Client: A tryptophan on a helix stands out at this site, amid prolines, leucines and aspartates. The target is a nucleotidyltransferase from Verrucomicrobiaceae, possibly one domain of it, and the binder is a nanobody.

Target: MSKRELVALNRMAILALAARHGLEEVRLFGSAARGDEHEASDVDLFVKRKPGSDPWLLYDFGDAVKALLGCPVDVIPDAPLLRPTLRDDILKEAVPV

Starting binder: QVQLVESGGGVVQTGDSLMLSCTVSGHTSRSRVYGWFRQTPRKQREFVAAIRALDGRTIYGNSVKGRFTVSRDNAKNMVYLRMNSLKPEDTAVYFCAVRPLSDSDVEDEEDYKYWGQGTQVTVSS

This is the structural model for those sequences.
């Protein structure tokens, strides 16, 4: 099963976890979104933090999705410190969860 | 569940160079910011440098700019602080610490949740 298919099968659970952790606009990017992942590749998620949310919840969300999917997960927030060119590169390939 | 351990401290002479290492264990993310801080007995903890794991961008405190370089090796889960042109004023316990990428300034120690135990750097005249 591809990592893109694994994410799709778990879409509602991932979005529920995101909401509980103050996150929204969850997108898949990276190798899983492109379909060129290796078995050890991370599932890369790009998210928006709700205003005023605890930024540390980002890591709890990542851990919860890792437990749900059984594979490595990395979560990148859309934050002011994110370089605009990098943000644009992520968004070019990103697909909504 | 992140652990950080500093190493590389010691006693050196004014003008010497020294490199500190910080070993990071536990789950690591590219969305993290690693910081170096230093503490003397008589002063508040001072921001030294920070590096973003994602893209390697760095920020330096004014007292060390041009003399210190922070770097990272994500594959080895290591963060480094290269200290050149050391002065007696650089004598301190140096700590590495981690925080998430967010809206706030990287210099604010209150945003760093996990800290190493520190390593002593002593610069003799």
């Amino acid at each position: 099963m591809s990592k893109r298919e694994l994410v799709a099968l778990n879409r509602m659970a991932i979005l529920a976890l995101a909401a509980r952790h103050g996150l929204e606009e969850v997108r898949l990017f990276g190798s899983a979104a492109r379909g060129d992942e290796h078995e050890a590749s991370d599932v890369d998620l790009f998210v928006k933090r709700k205003p005023g949310s605890d930024p540390w919840l980002l890591y709890d969300f990542g851990d919860a999705v890792k437990a749900l999917l059984g594979c490595p997960v990395d979560v990148i927030p859309d934050a002011p410190l994110l370089r605009p060119t990098l943000r644009d590169d992520i968004l070019k390939e990103a697909v909504p969860v | 569940q992140v652990q950080l351990v500093e190493s590389g401290g010691g006693v050196v002479q004014t003008g010497d160079s020294l490199m500190l290492s910080c070993t990071v264990s536990g789950h690591t993310s590219r969305s993290r910011v690693y910081g170096w801080f230093r503490q003397t007995p008589r002063k508040q903890r001072e921001f030294v440098a920070a590096i973003r794991a994602l893209d390697g961008r760095t920020i330096y405190g004014n007292s060390v700019k041009g003399r210190f370089t922070v770097s990272r090796d994500n594959a080895k889960n290591m963060v480094y602080l290269r200290m050149n042109s050391l002065k007696p004023e650089d004598t301190a316990v140096y700590f590495c610490a981690v925080r998430p990428l967010s809206d706030s300034d990287v210099e604010d120690e209150e945003d760093y949740k996990y800290w190493g135990q520190g390593t002593q750097v002593t610069v003799s005249s």

Consultant: That is the target's Trp56, numbering each chain sequentially rather than by an antibody scheme. Every structure and binding outcome here is computed, not measured. In the starting model, the binder's CDR1 loop meets target Asp44, Tyr59 and Asp74, CDR2 reaches Ile76, Leu81 and Leu86, and CDR3 covers the region around Trp56.

Client: What does Arg30Ser+Arg99Tyr do to the binder? Arg30 forms salt bridges with target Asp44 and Asp74, while Arg99 only grazes Trp56 and Tyr59.

Consultant: It gives a large predicted loss, with no reliable pose. Removing the positive charge beside the aspartates is a plausible cause, though Tyr99 may contribute.

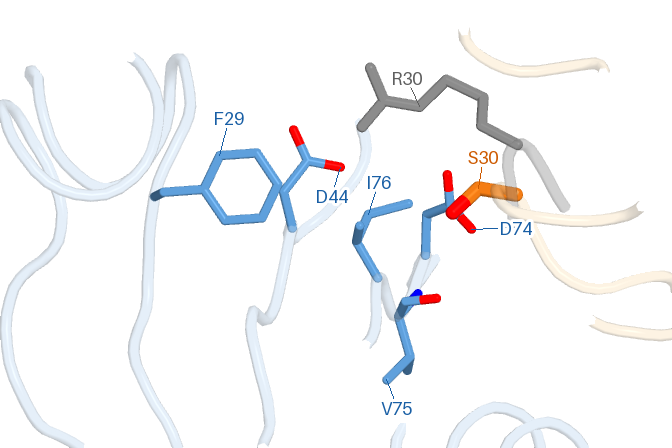
Arg30Ser laid onto the earlier pose, with the old side chain gray, the new one orange, and target residues including Asp44 and Asp74 blue. Only one of the repeated predictions is pictured each time, with dashes for its possible hydrogen bonds; only those that persist from model to model count as bonds in the text.

Client: And Leu54Gly? This CDR2 leucine rests against target Ile76 and Leu86.

Consultant: That is predicted to weaken binding greatly, and the binder's placement becomes uncertain. Glycine probably leaves that hydrophobic patch uncovered and may loosen the loop.

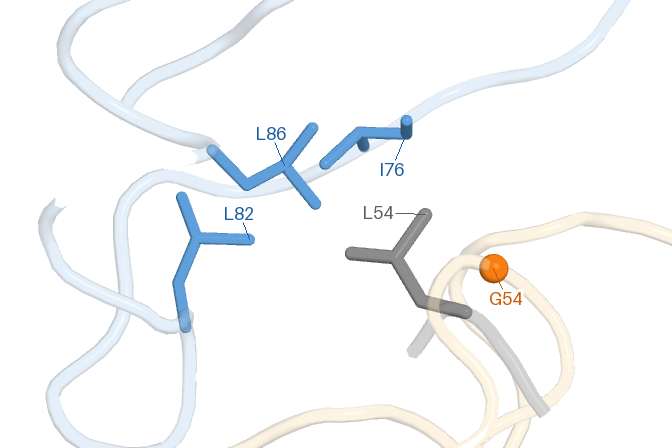
Leu54Gly beside target Ile76, Leu82 and Leu86.

Client: How about Ser29His+Arg30Tyr? Ser29 touches target Tyr59 and hydrogen-bonds to Asp74, next to Arg30's salt bridges.

Consultant: The calculation disfavors it and finds no dependable pose. Tyrosine cannot form salt bridges, which again suggests that charge matters at 30, although the mutations aren't separated.

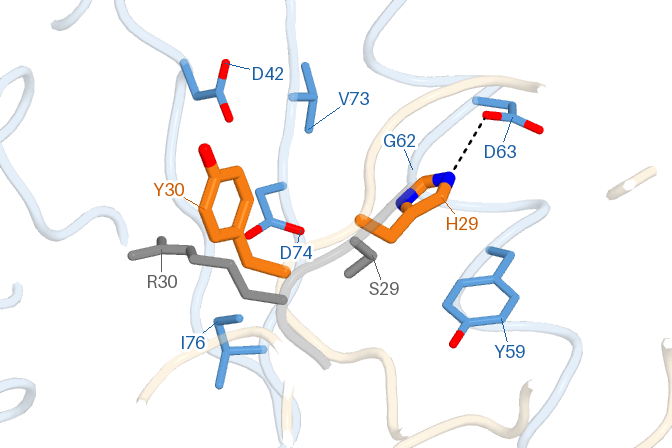
Ser29His+Arg30Tyr near target Tyr59, Asp63 and Asp74.

Client: In CDR3, Pro100 lies against target Pro55, Trp56 and Tyr59, and Leu101 against Pro77 and Leu81. What of Pro100Val+Leu101Val?

Consultant: A large predicted loss, without a trustworthy pose. Hydrophobicity alone seems insufficient: valine lacks both proline's backbone constraint and leucine's reach.

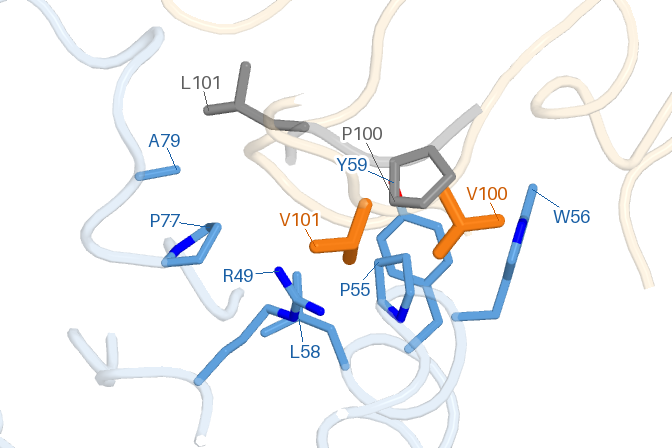
Pro100Val+Leu101Val laid onto the earlier pose, near target Pro55, Trp56, Tyr59 and Pro77.

Client: Consider Pro100Tyr+Ser102Arg+Tyr114Phe. Besides that proline, it changes Ser102, which touches target Pro55, and Tyr114, which touches Trp56.

Consultant: It is strongly disfavored by the calculation. The pose is too uncertain to explain why, though larger residues at 100 or 102 could crowd the interface.

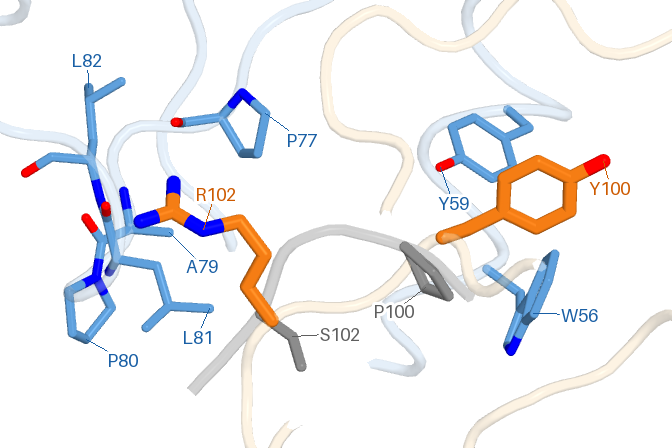
Pro100Tyr+Ser102Arg laid onto the earlier pose, near target Trp56, Tyr59 and Leu81.

Client: What about Asp103Phe? The aspartate sits against target Pro80.

Consultant: It is predicted to strengthen binding and becomes the incumbent, the design that subsequent variants build on and are compared with. Phe103 packs against target Pro55, a nonpolar surface that probably suits a ring. Binder Asp55 also gains a salt bridge to target Arg83, and binder Ser102 meets target Arg49.

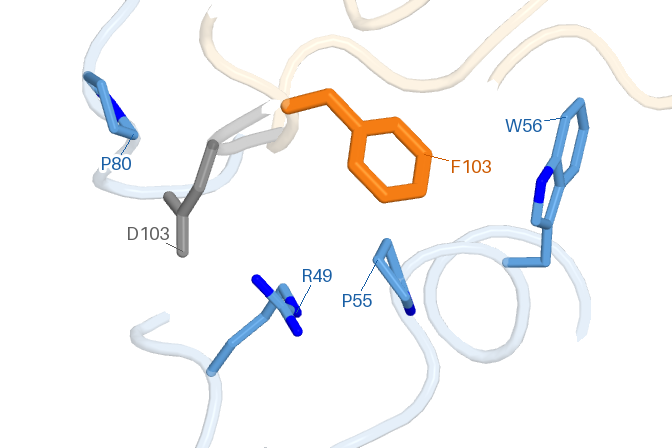
Asp103Phe among target Arg49, Pro55, Trp56 and Pro80.

Client: And Ser102Leu+Asp111Tyr+Lys113Met? Ser102 touches target Arg49 and Pro55, Asp111 skims target Trp56, and Lys113 rests on it.

Consultant: The predicted loss is large, and no convincing pose emerges. Bulk at 102 or the removal of CDR3 charges might be responsible.

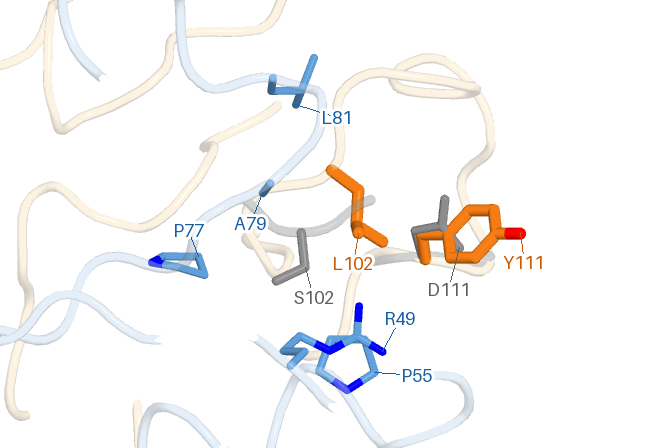
Ser102Leu+Asp111Tyr laid onto the earlier pose, with target Arg49, Pro55 and Pro77.

Client: How does Arg32Asn+Lys113Arg fare? Arg32 leans on target Tyr59, and Lys113 on Trp56.

Consultant: The calculation favors it, making it the incumbent. Asn32 hydrogen-bonds to Tyr59, while Arg113 keeps Trp56 and adds a salt bridge to target Asp54. Either new bond could explain the gain. Binder Arg99 and Phe103 also settle against Trp56, and binder His27 meets Tyr59 as Ser29 and Ser31 lose their contacts with it.

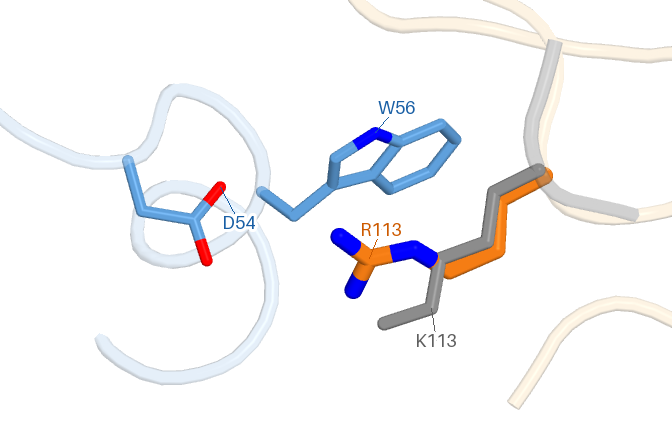
Lys113Arg beside target Asp54 and Trp56.

Client: Then Asn32Asp+Ser102Gly? Asn32 has that bond to target Tyr59, and Ser102 touches target Pro55.

Consultant: Binding is predicted to weaken sharply. Asp32 keeps the hydrogen bond and Gly102's backbone gains one to target Arg49, so the contacts don't explain it. Perhaps a negative charge is unwelcome near the target helix carrying Asp60 and Asp63.

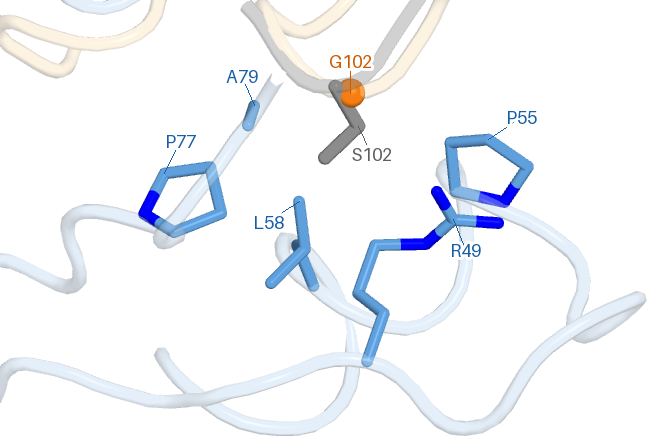
Ser102Gly near target Arg49, Pro55 and Pro77.

Client: What of Asn32Leu+Ser102Ala+Arg113Asn? Their target partners are Tyr59 for Asn32, Pro55 for Ser102, and Asp54 and Trp56 for Arg113.

Consultant: A large predicted loss, with the binder's position unresolved. Leucine cannot supply the side-chain hydrogen bond, nor asparagine the salt bridge, and either may matter.

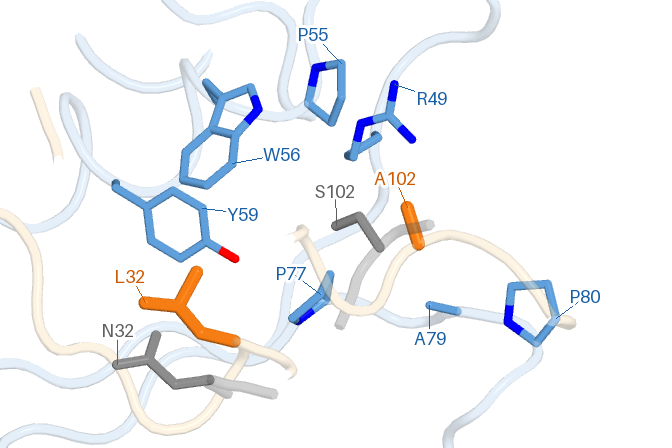
Asn32Leu+Ser102Ala with target Arg49, Pro55 and Tyr59.

Client: And Arg99Met+Ser104Asp? Arg99 lies against target Trp56, and Ser104 against Pro80.

Consultant: This is a predicted gain and the new incumbent. Both positions keep their partners, and binder Val106 picks up target Leu81. Methionine may suit the indole ring by covering it without a charge, but its effect isn't isolated from Asp104's.

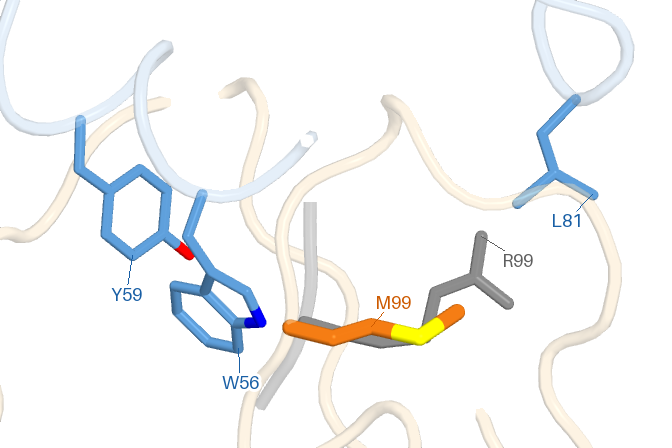
Arg99Met with target Trp56, Tyr59 and Leu81.

Client: Asp111 grazes target Trp56, and Tyr114 packs against it. What happens with Asp111Thr+Tyr114Phe?

Consultant: It is disfavored by the calculation. Those contacts look unchanged, so the cause is unclear, though binder Arg52 now lies near target Arg83 and might repel it.

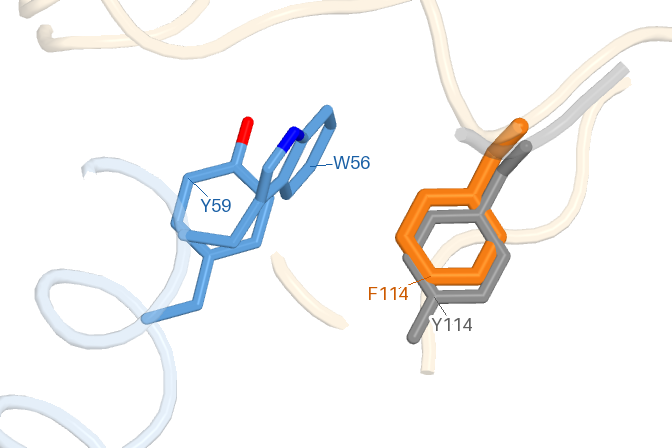
Tyr114Phe beside target Trp56 and Tyr59.

Client: What about Arg30Lys alone, at the salt bridges to target Asp44 and Asp74?

Consultant: Predicted binding is essentially unchanged, and the incumbent stays. Lysine keeps those bridges and the backbone hydrogen bond to Asp74, suggesting that either positive side chain serves.

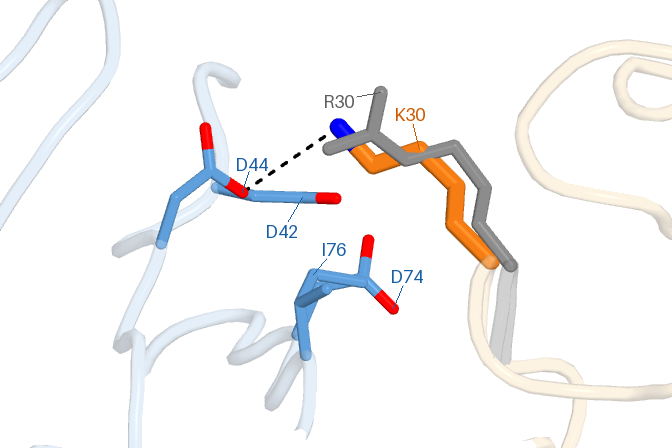
Arg30Lys facing target Asp42, Asp44 and Asp74.

Client: And Arg30Lys+Arg52Ile+Ser102Gly? Arg30 bridges those aspartates, Arg52 hydrogen-bonds to the backbone of target Leu81, and Ser102 touches target Pro55.

Consultant: Together they are predicted to strengthen binding, and all enter the incumbent. Lys30 keeps the Asp44 bridge and the backbone bond to Asp74, but not the Asp74 bridge. Ile52 hardly reaches Leu81, whose backbone now bonds to binder Arg57. Gly102's backbone bonds to target Arg49, and binder Pro100 regains Pro55. Since Lys30 alone was neutral, the gain probably involves 52 or 102. Gly102's presence here also casts suspicion on Asp32 in their earlier pairing.

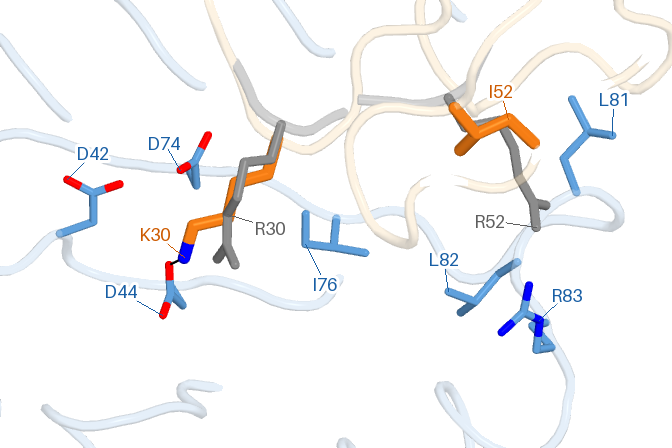
Arg30Lys+Arg52Ile with target Asp44, Asp74, Leu81 and Arg83.

Client: Consider Leu101Phe+Gly102Pro+Phe103Val. Leu101 contacts target Pro77, Leu81 and Leu82, Gly102 bonds to Arg49, and Phe103 covers Pro55 and Trp56.

Consultant: The calculation strongly disfavors it. Phe101 keeps Pro77 but trades the leucines for target Arg49, Pro55 and Ala79. Pro102 touches Leu81 and loses the Arg49 bond, Val103 only brushes Pro55, and binder Val106 leaves Leu81. The loop seems to rearrange into a poorer fit.

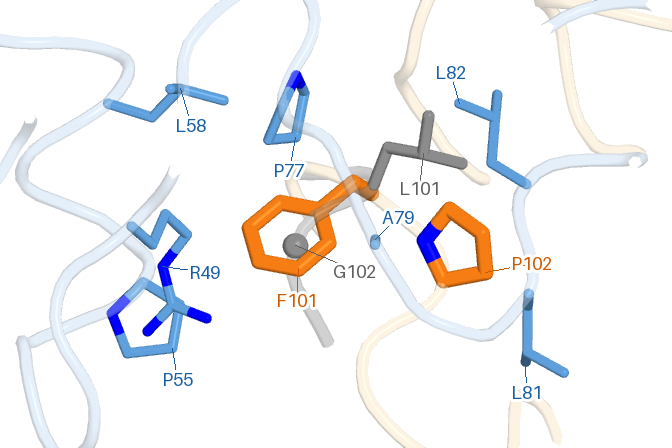
Leu101Phe+Gly102Pro among target Arg49, Pro55, Pro77 and Leu81.

Client: How about Arg57Ser+Gly102Phe? Arg57 bonds to target Leu81 but sits near the similarly charged Arg83, and Gly102 bonds to target Arg49.

Consultant: A large predicted loss. Phe102 nestles among target Leu23, Arg49, Pro55, Leu58 and Pro77, but Ser57 loses the Leu81 bond. Binder Pro100, Leu101 and Arg113 also lose target Pro55, Leu82 and Asp54, respectively. The ring may gain its contacts by displacing the rest of CDR3.

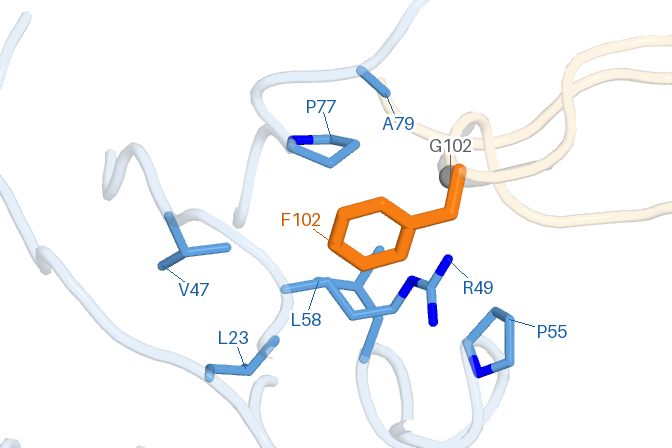
Gly102Phe among target Leu23, Arg49, Pro55, Leu58 and Pro77.

Client: And Asn32Asp+Ile52Arg? Asn32 both bonds to and rests on target Tyr59, while Ile52 skims Leu81.

Consultant: It is predicted to weaken binding. Asp32 keeps only the hydrogen bond, and Arg52 does not recover its old one. Binder Arg57 and Val106 lose their Leu81 contacts, and Pro100 leaves Tyr59. Aspartate at 32 again looks unsuitable, though it never appears alone.

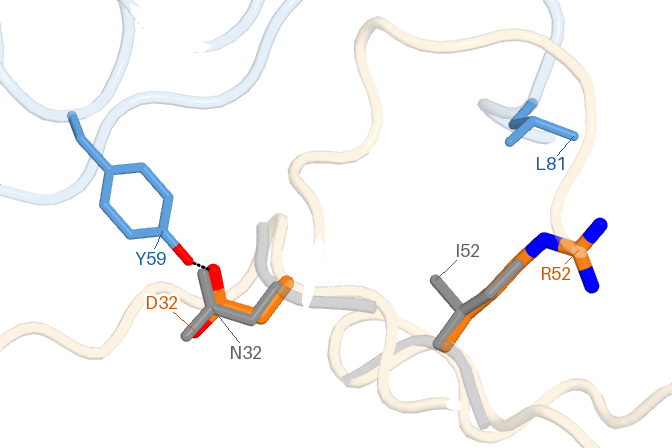
Asn32Asp+Ile52Arg with target Tyr59 and Leu81.

Client: What of Lys30Arg+Tyr112Ile+Arg113Trp? Lys30 engages target Asp44 and Asp74, Tyr112 grazes Trp56, and Arg113 holds Asp54 and Trp56.

Consultant: It is heavily disfavored by the calculation. Arg30 bridges Asp44 and Asp74 but loses its backbone bond, while Ile112's backbone bonds to Trp56. Trp113 forfeits the salt bridge and most contact with Trp56, which seems the likeliest cause.

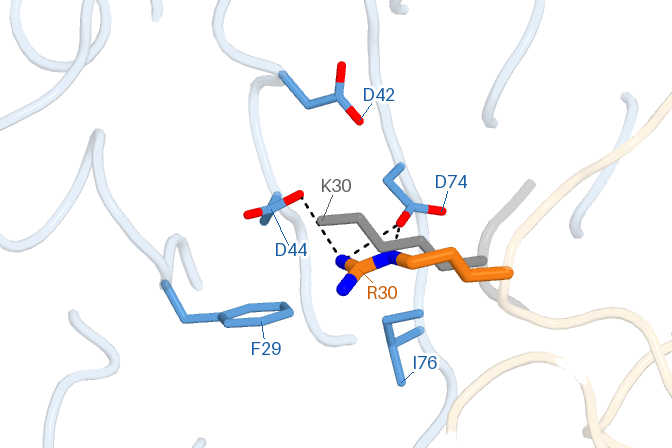
Lys30Arg near target Asp42, Asp44 and Asp74.

Client: And His27Glu+Lys30Arg+Asn32Val? His27 touches target Tyr59 and hydrogen-bonds to Asp63, Lys30 engages Asp44 and Asp74, and Asn32 bonds to Tyr59.

Consultant: That brings a predicted loss. Glu27 puts a negative charge near Asp63, Arg30 bridges only Asp74, and Val32 touches Tyr59 without a hydrogen bond. Binder Ser29 loses its Asp74 bond, and Leu101 leaves target Leu82. Repulsion and the missing bonds probably contribute.

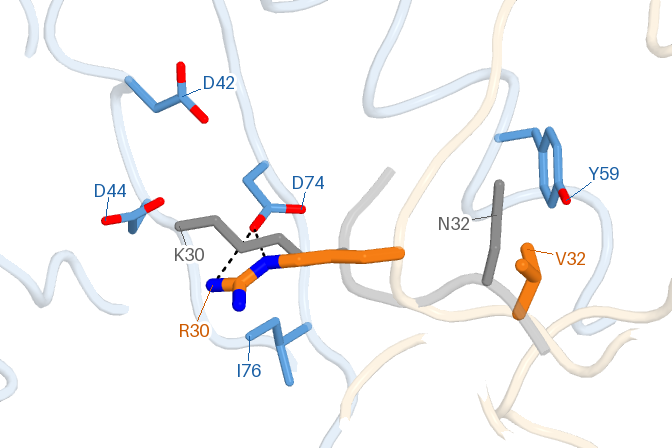
Lys30Arg+Asn32Val with target Asp44, Tyr59 and Asp74.

Client: Which design comes out best overall?

Consultant: The incumbent, carrying Arg30Lys+Arg32Asn+Arg52Ile+Arg99Met+Ser102Gly+Asp103Phe+Ser104Asp+Lys113Arg. It shows a large predicted gain over the start, with a confidently modelled interface.

Final binder: QVQLVESGGGVVQTGDSLMLSCTVSGHTSKSNVYGWFRQTPRKQREFVAAIIALDGRTIYGNSVKGRFTVSRDNAKNMVYLRMNSLKPEDTAVYFCAVMPLGFDDVEDEEDYRYWGQGTQVTVSS

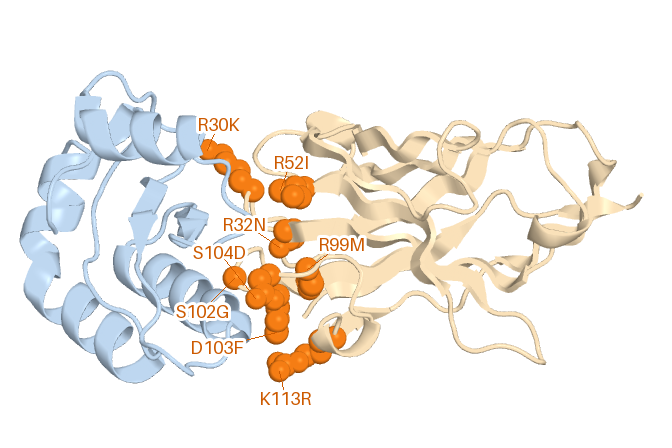
The whole final complex, with the target pale blue, the binder pale orange, and side chains that differ from the start as orange spheres.

Client: So what does this target want from a binder?

Consultant: The predictions favor closely fitted nonpolar packing alongside matched charges, though most mutations came in groups, so individual preferences are inferences.

In CDR1, they favor lysine or arginine at 30 facing target Asp44 and Asp74, a neutral hydrogen-bonding asparagine at 32 for Tyr59, and histidine at 27 beside Asp63. In CDR2, they favor leucine at 54 over target Ile76 and Leu86, with binder Asp55 pairing with target Arg83 and binder Arg57 bonding to Leu81's backbone.

In CDR3, the favored arrangement surrounds target Trp56 with binder Met99, Pro100, Phe103, Tyr114 and Arg113, the arginine also reaching target Asp54. Leucine at 101 covers target Pro77, Leu81 and Leu82, and glycine at 102 offers its backbone to target Arg49.

The calculations argue against an uncharged residue at 30, acids at 27 or 32, glycine at 54, replacing Pro100 or Leu101, bulk at 102, and losing the positive charge at 113.